# Substitutions in a minibinder against D-aminoacyl-tRNA deacylase

The target is D-aminoacyl-tRNA deacylase from Dehalococcoides mccartyi.

Target sequence: MKAVVQRVSRASVRVSGETVGEIGPGLAVLLGVAEGDTEEDAEYLASKIINLRIFSDAEGKFNLSLKDLCREMLVVSQFTLIADTRKGRRPSFIEAAQPQEADGLYNVFIRLCREEGTQVATGQFGAMMMLEIYNDGPVTIILDSRDRLNPRL

Starting binder sequence: GESDTAFTGKSSLHRVMELADPPVPPGQVPIRIHAEDISTGASLEIDVRFEGDDVIFDVRKDGEVERLVYEARKVNVWAVIFRIIYSRLQ

Co-folded model of the target and the binder:
């Protein structure tokens, strides 16, 4: 499971011209569910993202998390985060990793963030979405849940 | 590591992105991005599409068009997107 995490001053998602999710200061998260992902992948990313120390404290140091500041999260599904690089075949985009398992784990991720006290706005799974983002400083991070299997020192 | 790729963008960056979720018909553009630096008015557009084993980025800036072609299995599409925006909207 992969995520793009972006600090925003504001973000929104529209489907068919209607706003279906909107946040103020917080994180805009693009989430890609891969074939073979489990609830453990969703748990890893949810916990990592809400605790990621990428917000400045009063001294300008990155010591605060989304959870520390009680800020909002906008979560949007995006299959283009996922490519099958192992088999030398065409990337397995969501047409093969189909929608029921990916939608299920997308909702598990959202639920886990909400259970940790995060206010979560969402896009619409499987829709054409118009995502609008206003940056809040320099931080954009790409995460991969497979890193839980290969801890770094 | 690859999974902890970090990018620094300006607070003046504004983006409007058309994102498709599956199913995407062949030849459709699953990602369209309009990125603007609202402090300078500089902007670019990125169209991302998949053709065979390739991912194609059409970058439009100042009336010029640049095409970037990668083997899709060898790149992170969003890492390439952020590298384009960061390097061209400085």

All structures and outcomes here were computed, with each design judged at its predicted interface, and none was measured.

## T8V and F50Q

This variant underperformed the starting binder badly in silico and yielded no reliable model of the complex. The binder's T8, in strand 1, had hydrogen-bonded to target P138 through its backbone, while F50 in strand 4 had rested against target T80. Glutamine would replace that aromatic surface with a flexible, polar side chain.

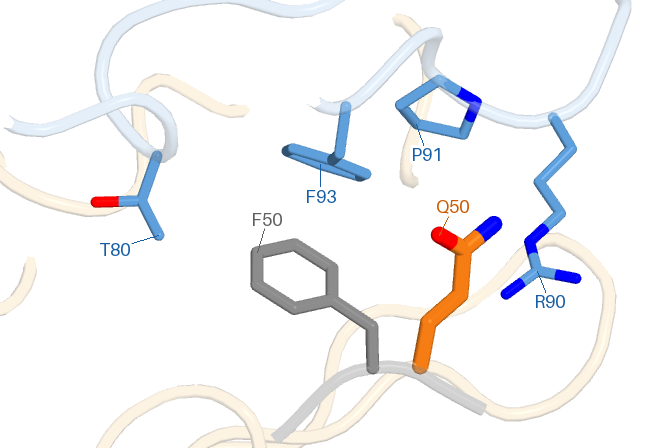
Binder F50Q laid onto the earlier pose near target T80, P91 and F93, with the old side chain gray, the new one orange and target residues blue. These views use one predicted model apiece and draw its polar contacts as dashes; the text goes by what most predictions agree on, which may be fewer bonds.

## E2P, T8V and P22N

Predicted affinity was higher, and all three substitutions entered the baseline. The binder's N-terminal P2 lay against target D147, where glutamate had made no stable contact and might have been repelled. In the loop after strand 2, N22 traded proline's contact with target F79 for a hydrogen bond to the target's G126 backbone.

V8 still touched target P138, though without the backbone bond. Since T8V was accommodated here, F50Q was the likelier cause of the previous result.

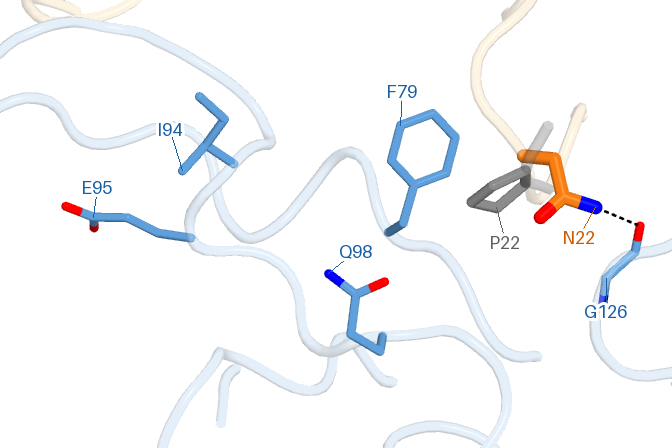
Binder P22N with target F79, E95 and G126.

## F7L and M17L

The pair was predicted to be strongly damaging, and the binder shifted on the target. In strand 1, L7 kept the backbone bond to target T140 but lost phenylalanine's contact with target I142. In strand 2, M17 had paired with target L131 and lain across L131 and I133, whereas L17 only grazed target M130. Branched leucine may have fitted poorly where flexible methionine had sat.

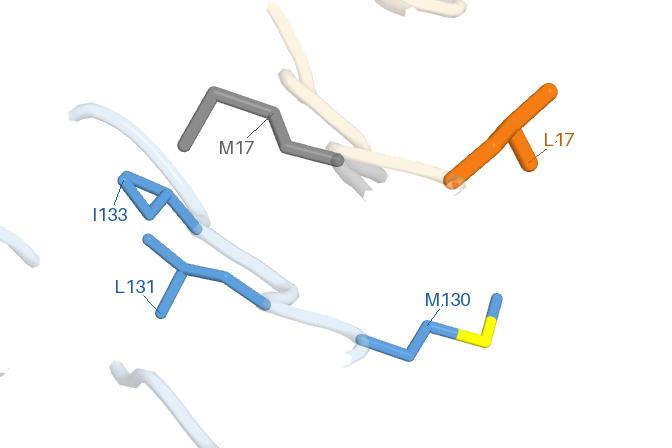
Binder M17L with target M130, L131 and I133.

## V8T, R60V and F82M

These substitutions were predicted to be tolerated, with no clear gain, so the baseline stood. On the binder's helix, M82 retained target T140 but gave up phenylalanine's contacts with target V4 and I142. Binder T8 only brushed target P138, and position 60 in strand 5 had no lasting target contact with either side chain.

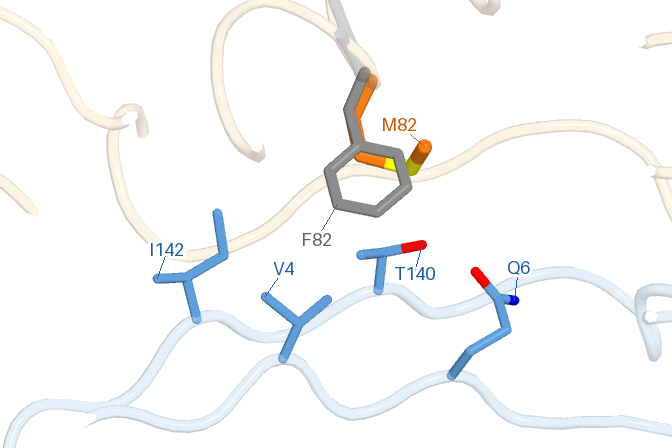
Binder F82M with target V4, Q6, T140 and I142.

## D4E and A72L

This variant outperformed the baseline in silico and replaced it. The binder's E4 kept the salt bridge with target K48 and the contact with target L143, but no longer put its negative charge close to target D147. The extra methylene plausibly eased that repulsion.

In another binder loop, A72 had hardly reached the target, while the larger L72 nestled against target A83, P91 and F93. Either substitution could have supplied the gain.

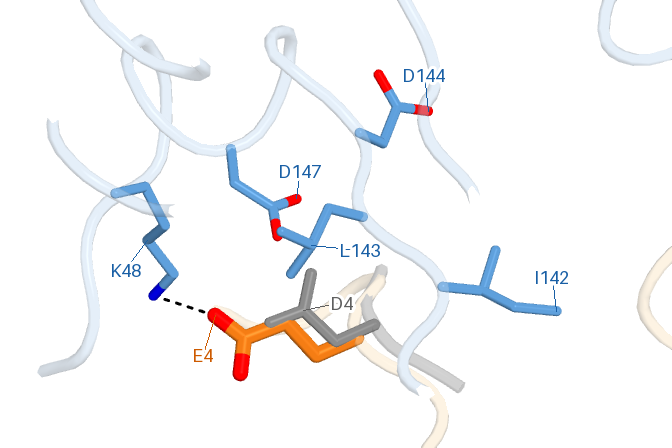
Binder D4E with target K48, L143 and D147.

## S11N and L19H

Predicted affinity was much lower. The binder's loop residue N11 preserved the backbone bond to target G137. In strand 2, however, H19 lost both the backbone pairing with target M129 and leucine's contact with target L131, touching M128 instead. A polar ring probably suited this hydrophobic stretch poorly, though its effect was not isolated.

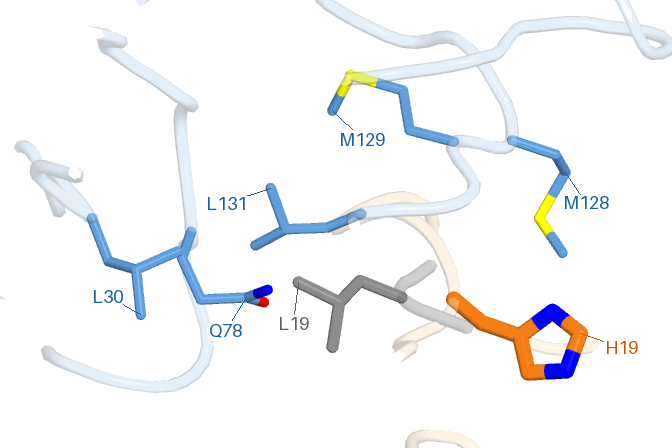
Binder L19H with target M128, M129 and L131.

## S12N and R73A

The variant was far inferior by the score, and its pose moved. Binder S12 had hydrogen-bonded to the target's G137 backbone, while the longer N12 found no stable partner. Binder position 73 only skimmed the target loop around T85, with either side chain. Farther away, the salt bridge from binder E4 to target K48 disappeared.

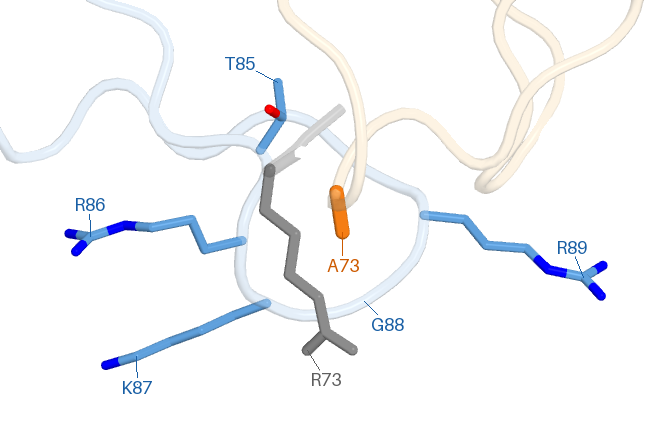
Binder R73A near target T85, R86 and K87, with the old binder laid onto the new pose.

## V16N and L72T

This pair underperformed heavily in silico, with no dependable pose. V16 in the binder's strand 2 had lain against target M130 and E132, and binder L72 against target A83, P91 and F93. Both substitutions added polarity at packing sites, and asparagine also favors strands less than valine does. Either could have contributed.

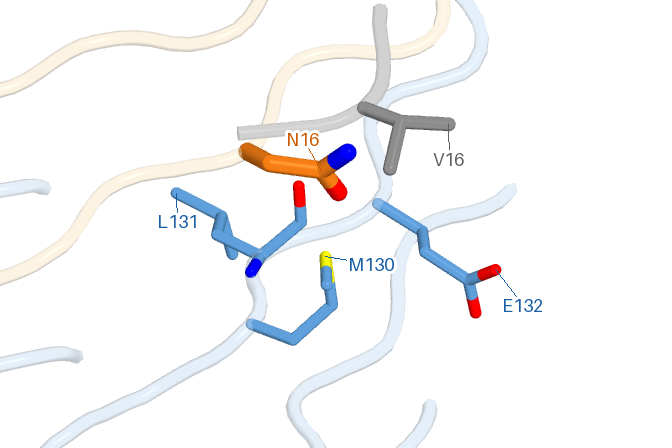
Binder V16N with target M130, L131 and E132.

## E4R and F7L

Predicted affinity fell sharply and the binder was displaced. Neither its R4 nor its L7 held a consistent target contact, so the salt bridge to target K48 and the pairing with target T140 were both gone. Arginine beside lysine would be expected to repel, but F7L had already appeared in a poor variant, so charge reversal could not take all the blame.

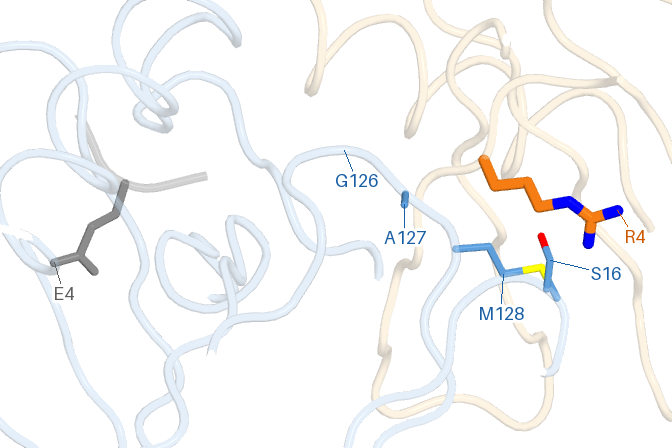
Binder E4R near target G126, A127 and M128, with the old binder laid onto the new pose.

## G9D and A79W

These substitutions were predicted to be severely damaging, and the complex could not be modelled with confidence. The binder's G9 had formed a backbone bond to target P138, possibly using a loop conformation easiest for glycine. Its helical A79 had just reached target I142, and tryptophan may have been too large for that gap.

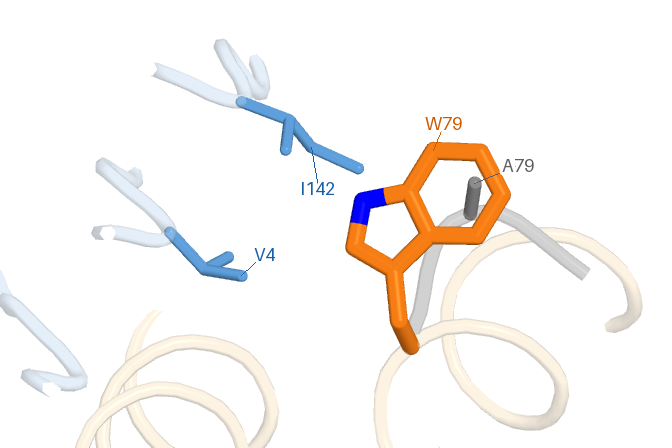
Binder A79W laid onto the earlier pose beside target V4 and I142.

## K10D, S12N and F82I

This combination ranked far below the baseline by the score. Binder position 10 stayed at the margin, near target G137, and N12 again lacked serine's bond to that residue's backbone. On the binder's helix, I82 touched target T140 but lost target V4 and Q6. Methionine had shed contacts there at no clear cost, so that loss alone was a weak explanation.

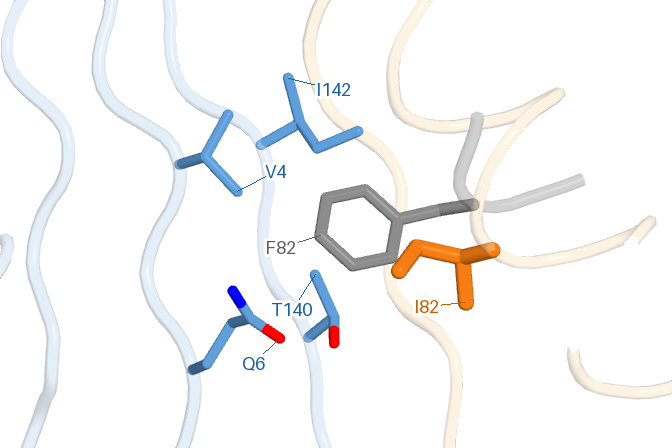
Binder F82I with target V4, Q6, T140 and I142.

## E4H and D53M

The variant underperformed by a wide margin in silico. Binder H4 lay against target I141 and L143 but made no salt bridge with K48. Binder loop residue M53 touched target R89, where aspartate had touched P91. Together with E4R, this suggested that position 4 needed an acid, although both tests included a second substitution.

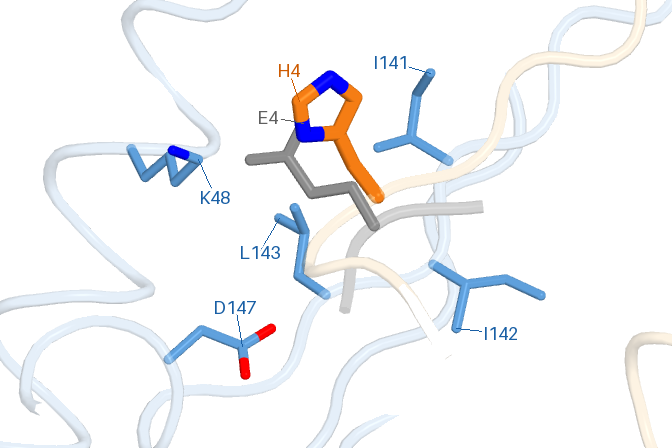
Binder E4H with target K48, I141, L143 and D147.

## A20L and R73Y

Predicted affinity dropped steeply, and no trustworthy pose emerged. A20, at the end of the binder's strand 2, had sat against target M128, and leucine may have crowded that site. Binder R73 had only brushed the target, so its contacts offered little explanation, though both variants that replaced it fared poorly.

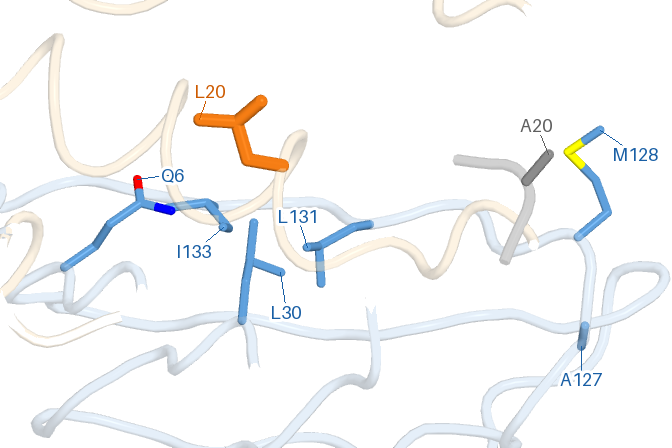
Binder A20L laid onto the earlier pose near target A127, M128 and L131.

## S11R, L13A and E18Q

The three together were predicted to be highly damaging. The binder's R11 and A13 kept their backbone bonds to target G137 and N135, respectively, but alanine lost leucine's contact with target P138. Binder Q18 kept target M130 and added M128. The nearby bonds from binder S12 to target G137 and binder H14 to target Y134 vanished, suggesting a disturbance at the start of strand 2.

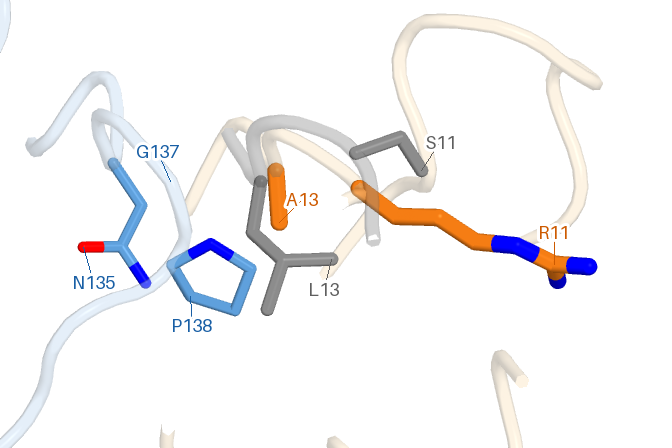
Binder L13A and S11R with target N135, G137 and P138.

## S12T, R15Y and Q90G

Predicted affinity was essentially unchanged, and the baseline was kept. Binder T12 exchanged the bond to target G137 for contact with target Y134, so that bond was apparently dispensable. In strand 2, Y15 lost arginine's hydrogen bond to target Q6 but stayed paired with target I133 and lay against I133 and N135. The binder's terminal G90 gave up glutamine's contact with target P138.

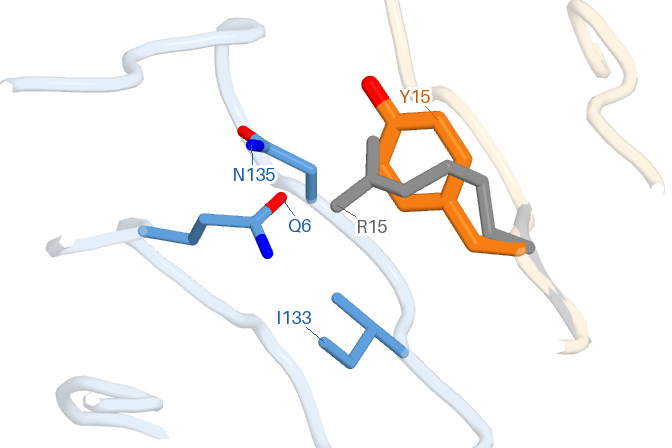
Binder R15Y with target Q6, I133 and N135.

## T5I and L72I

This variant was markedly inferior by the score and gave no credible pose. Binder T5 had paired with target I142 through its backbone, which isoleucine could also do in principle. Like threonine earlier, isoleucine at binder position 72 branched close to the backbone, perhaps fitting poorly against target A83, P91 and F93. The cause remained uncertain.

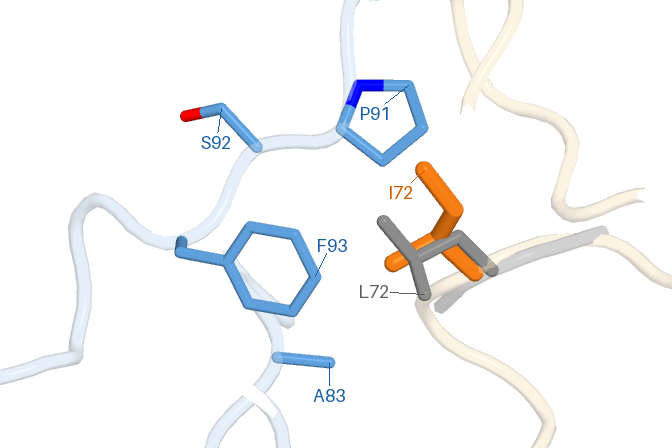
Binder L72I laid onto the earlier pose near target A83, P91 and F93.

## R15L and A79V

The pair was predicted to be advantageous and was carried into the baseline. The binder's L15 kept its backbone pairing with target I133 while losing the bond to target Q6, as tyrosine had. On the helix, V79 packed against target I142, which alanine had scarcely reached. Valine plausibly filled a gap too small for tryptophan, though the gain could not be assigned to it alone.

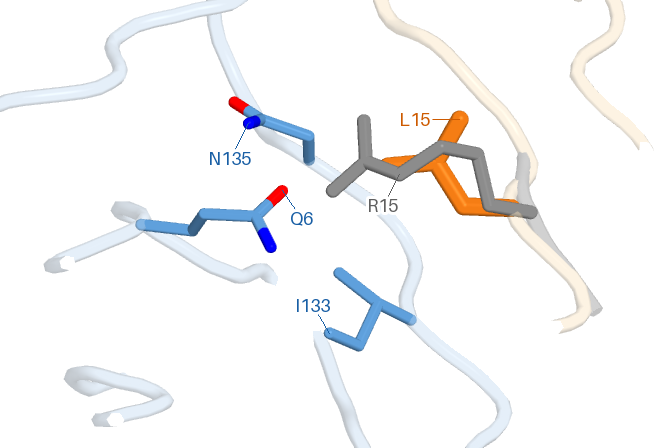
Binder R15L with target Q6, I133 and N135.

## T5E, Q28E and F82M

This variant performed on par with the baseline in silico and was not adopted. Binder E5 preserved the backbone bond to target I142, and binder loop position 28 still had no stable target contact. Binder M82 kept target T140 while losing V4 and Q6, again without a clear net penalty.

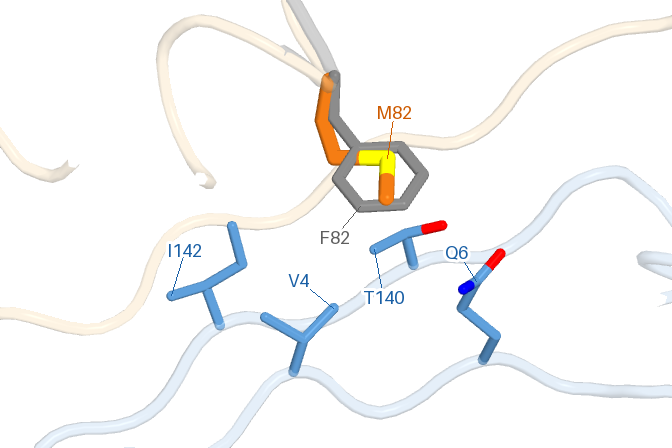
Binder F82M with target V4, Q6, T140 and I142.

## The best design

The best design carried E2P, D4E, T8V, R15L, P22N, A72L and A79V. It far outperformed the starting binder in silico, and its interface was predicted with confidence.

Final binder sequence: GPSETAFVGKSSLHLVMELADNPVPPGQVPIRIHAEDISTGASLEIDVRFEGDDVIFDVRKDGEVERLVYELRKVNVWVVIFRIIYSRLQ

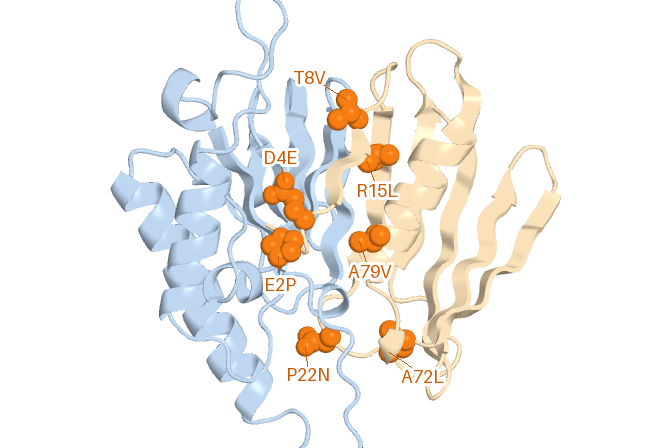
The whole final complex, with the target pale blue, the binder pale orange and side chains that differ from the start as orange spheres.

## What the predictions favor against this target

The predictions favored a binder that paired backbone to backbone with two target strands. Binder T5 and F7 ran along target I142 and T140, while L13, L15, M17 and L19 followed target N135, I133, L131 and M129. Binder positions 5 and 15 accepted some quite different side chains. Elsewhere, the better designs kept F7, hydrophobic L13, V16, M17 and L19, and small residues at 9, 11, 12 and 20.

On the binder's helix, W78 packed against target V4, L30 and L81 and hydrogen-bonded to T80, though it was never varied. Position 79 favored a modest hydrophobic side chain against target I142, and position 82 accepted phenylalanine or methionine. Binder F50 covered target T80, and leucine was the preferred residue at 72, beside target A83.

Among polar contacts, the models favored glutamate at binder position 4, reaching target K48 while avoiding D147. Binder D21, also never varied, and N22 hydrogen-bonded to the target's G126 backbone.

The changes to avoid appeared to be losing the acid at 4, adding polarity at 16, 19 or 50, shortening 13, placing leucine at 7 or 17, using beta-branched residues at 72, and overfilling 20 or 79. Each was tested alongside other substitutions, so these remain inferences from predicted structures.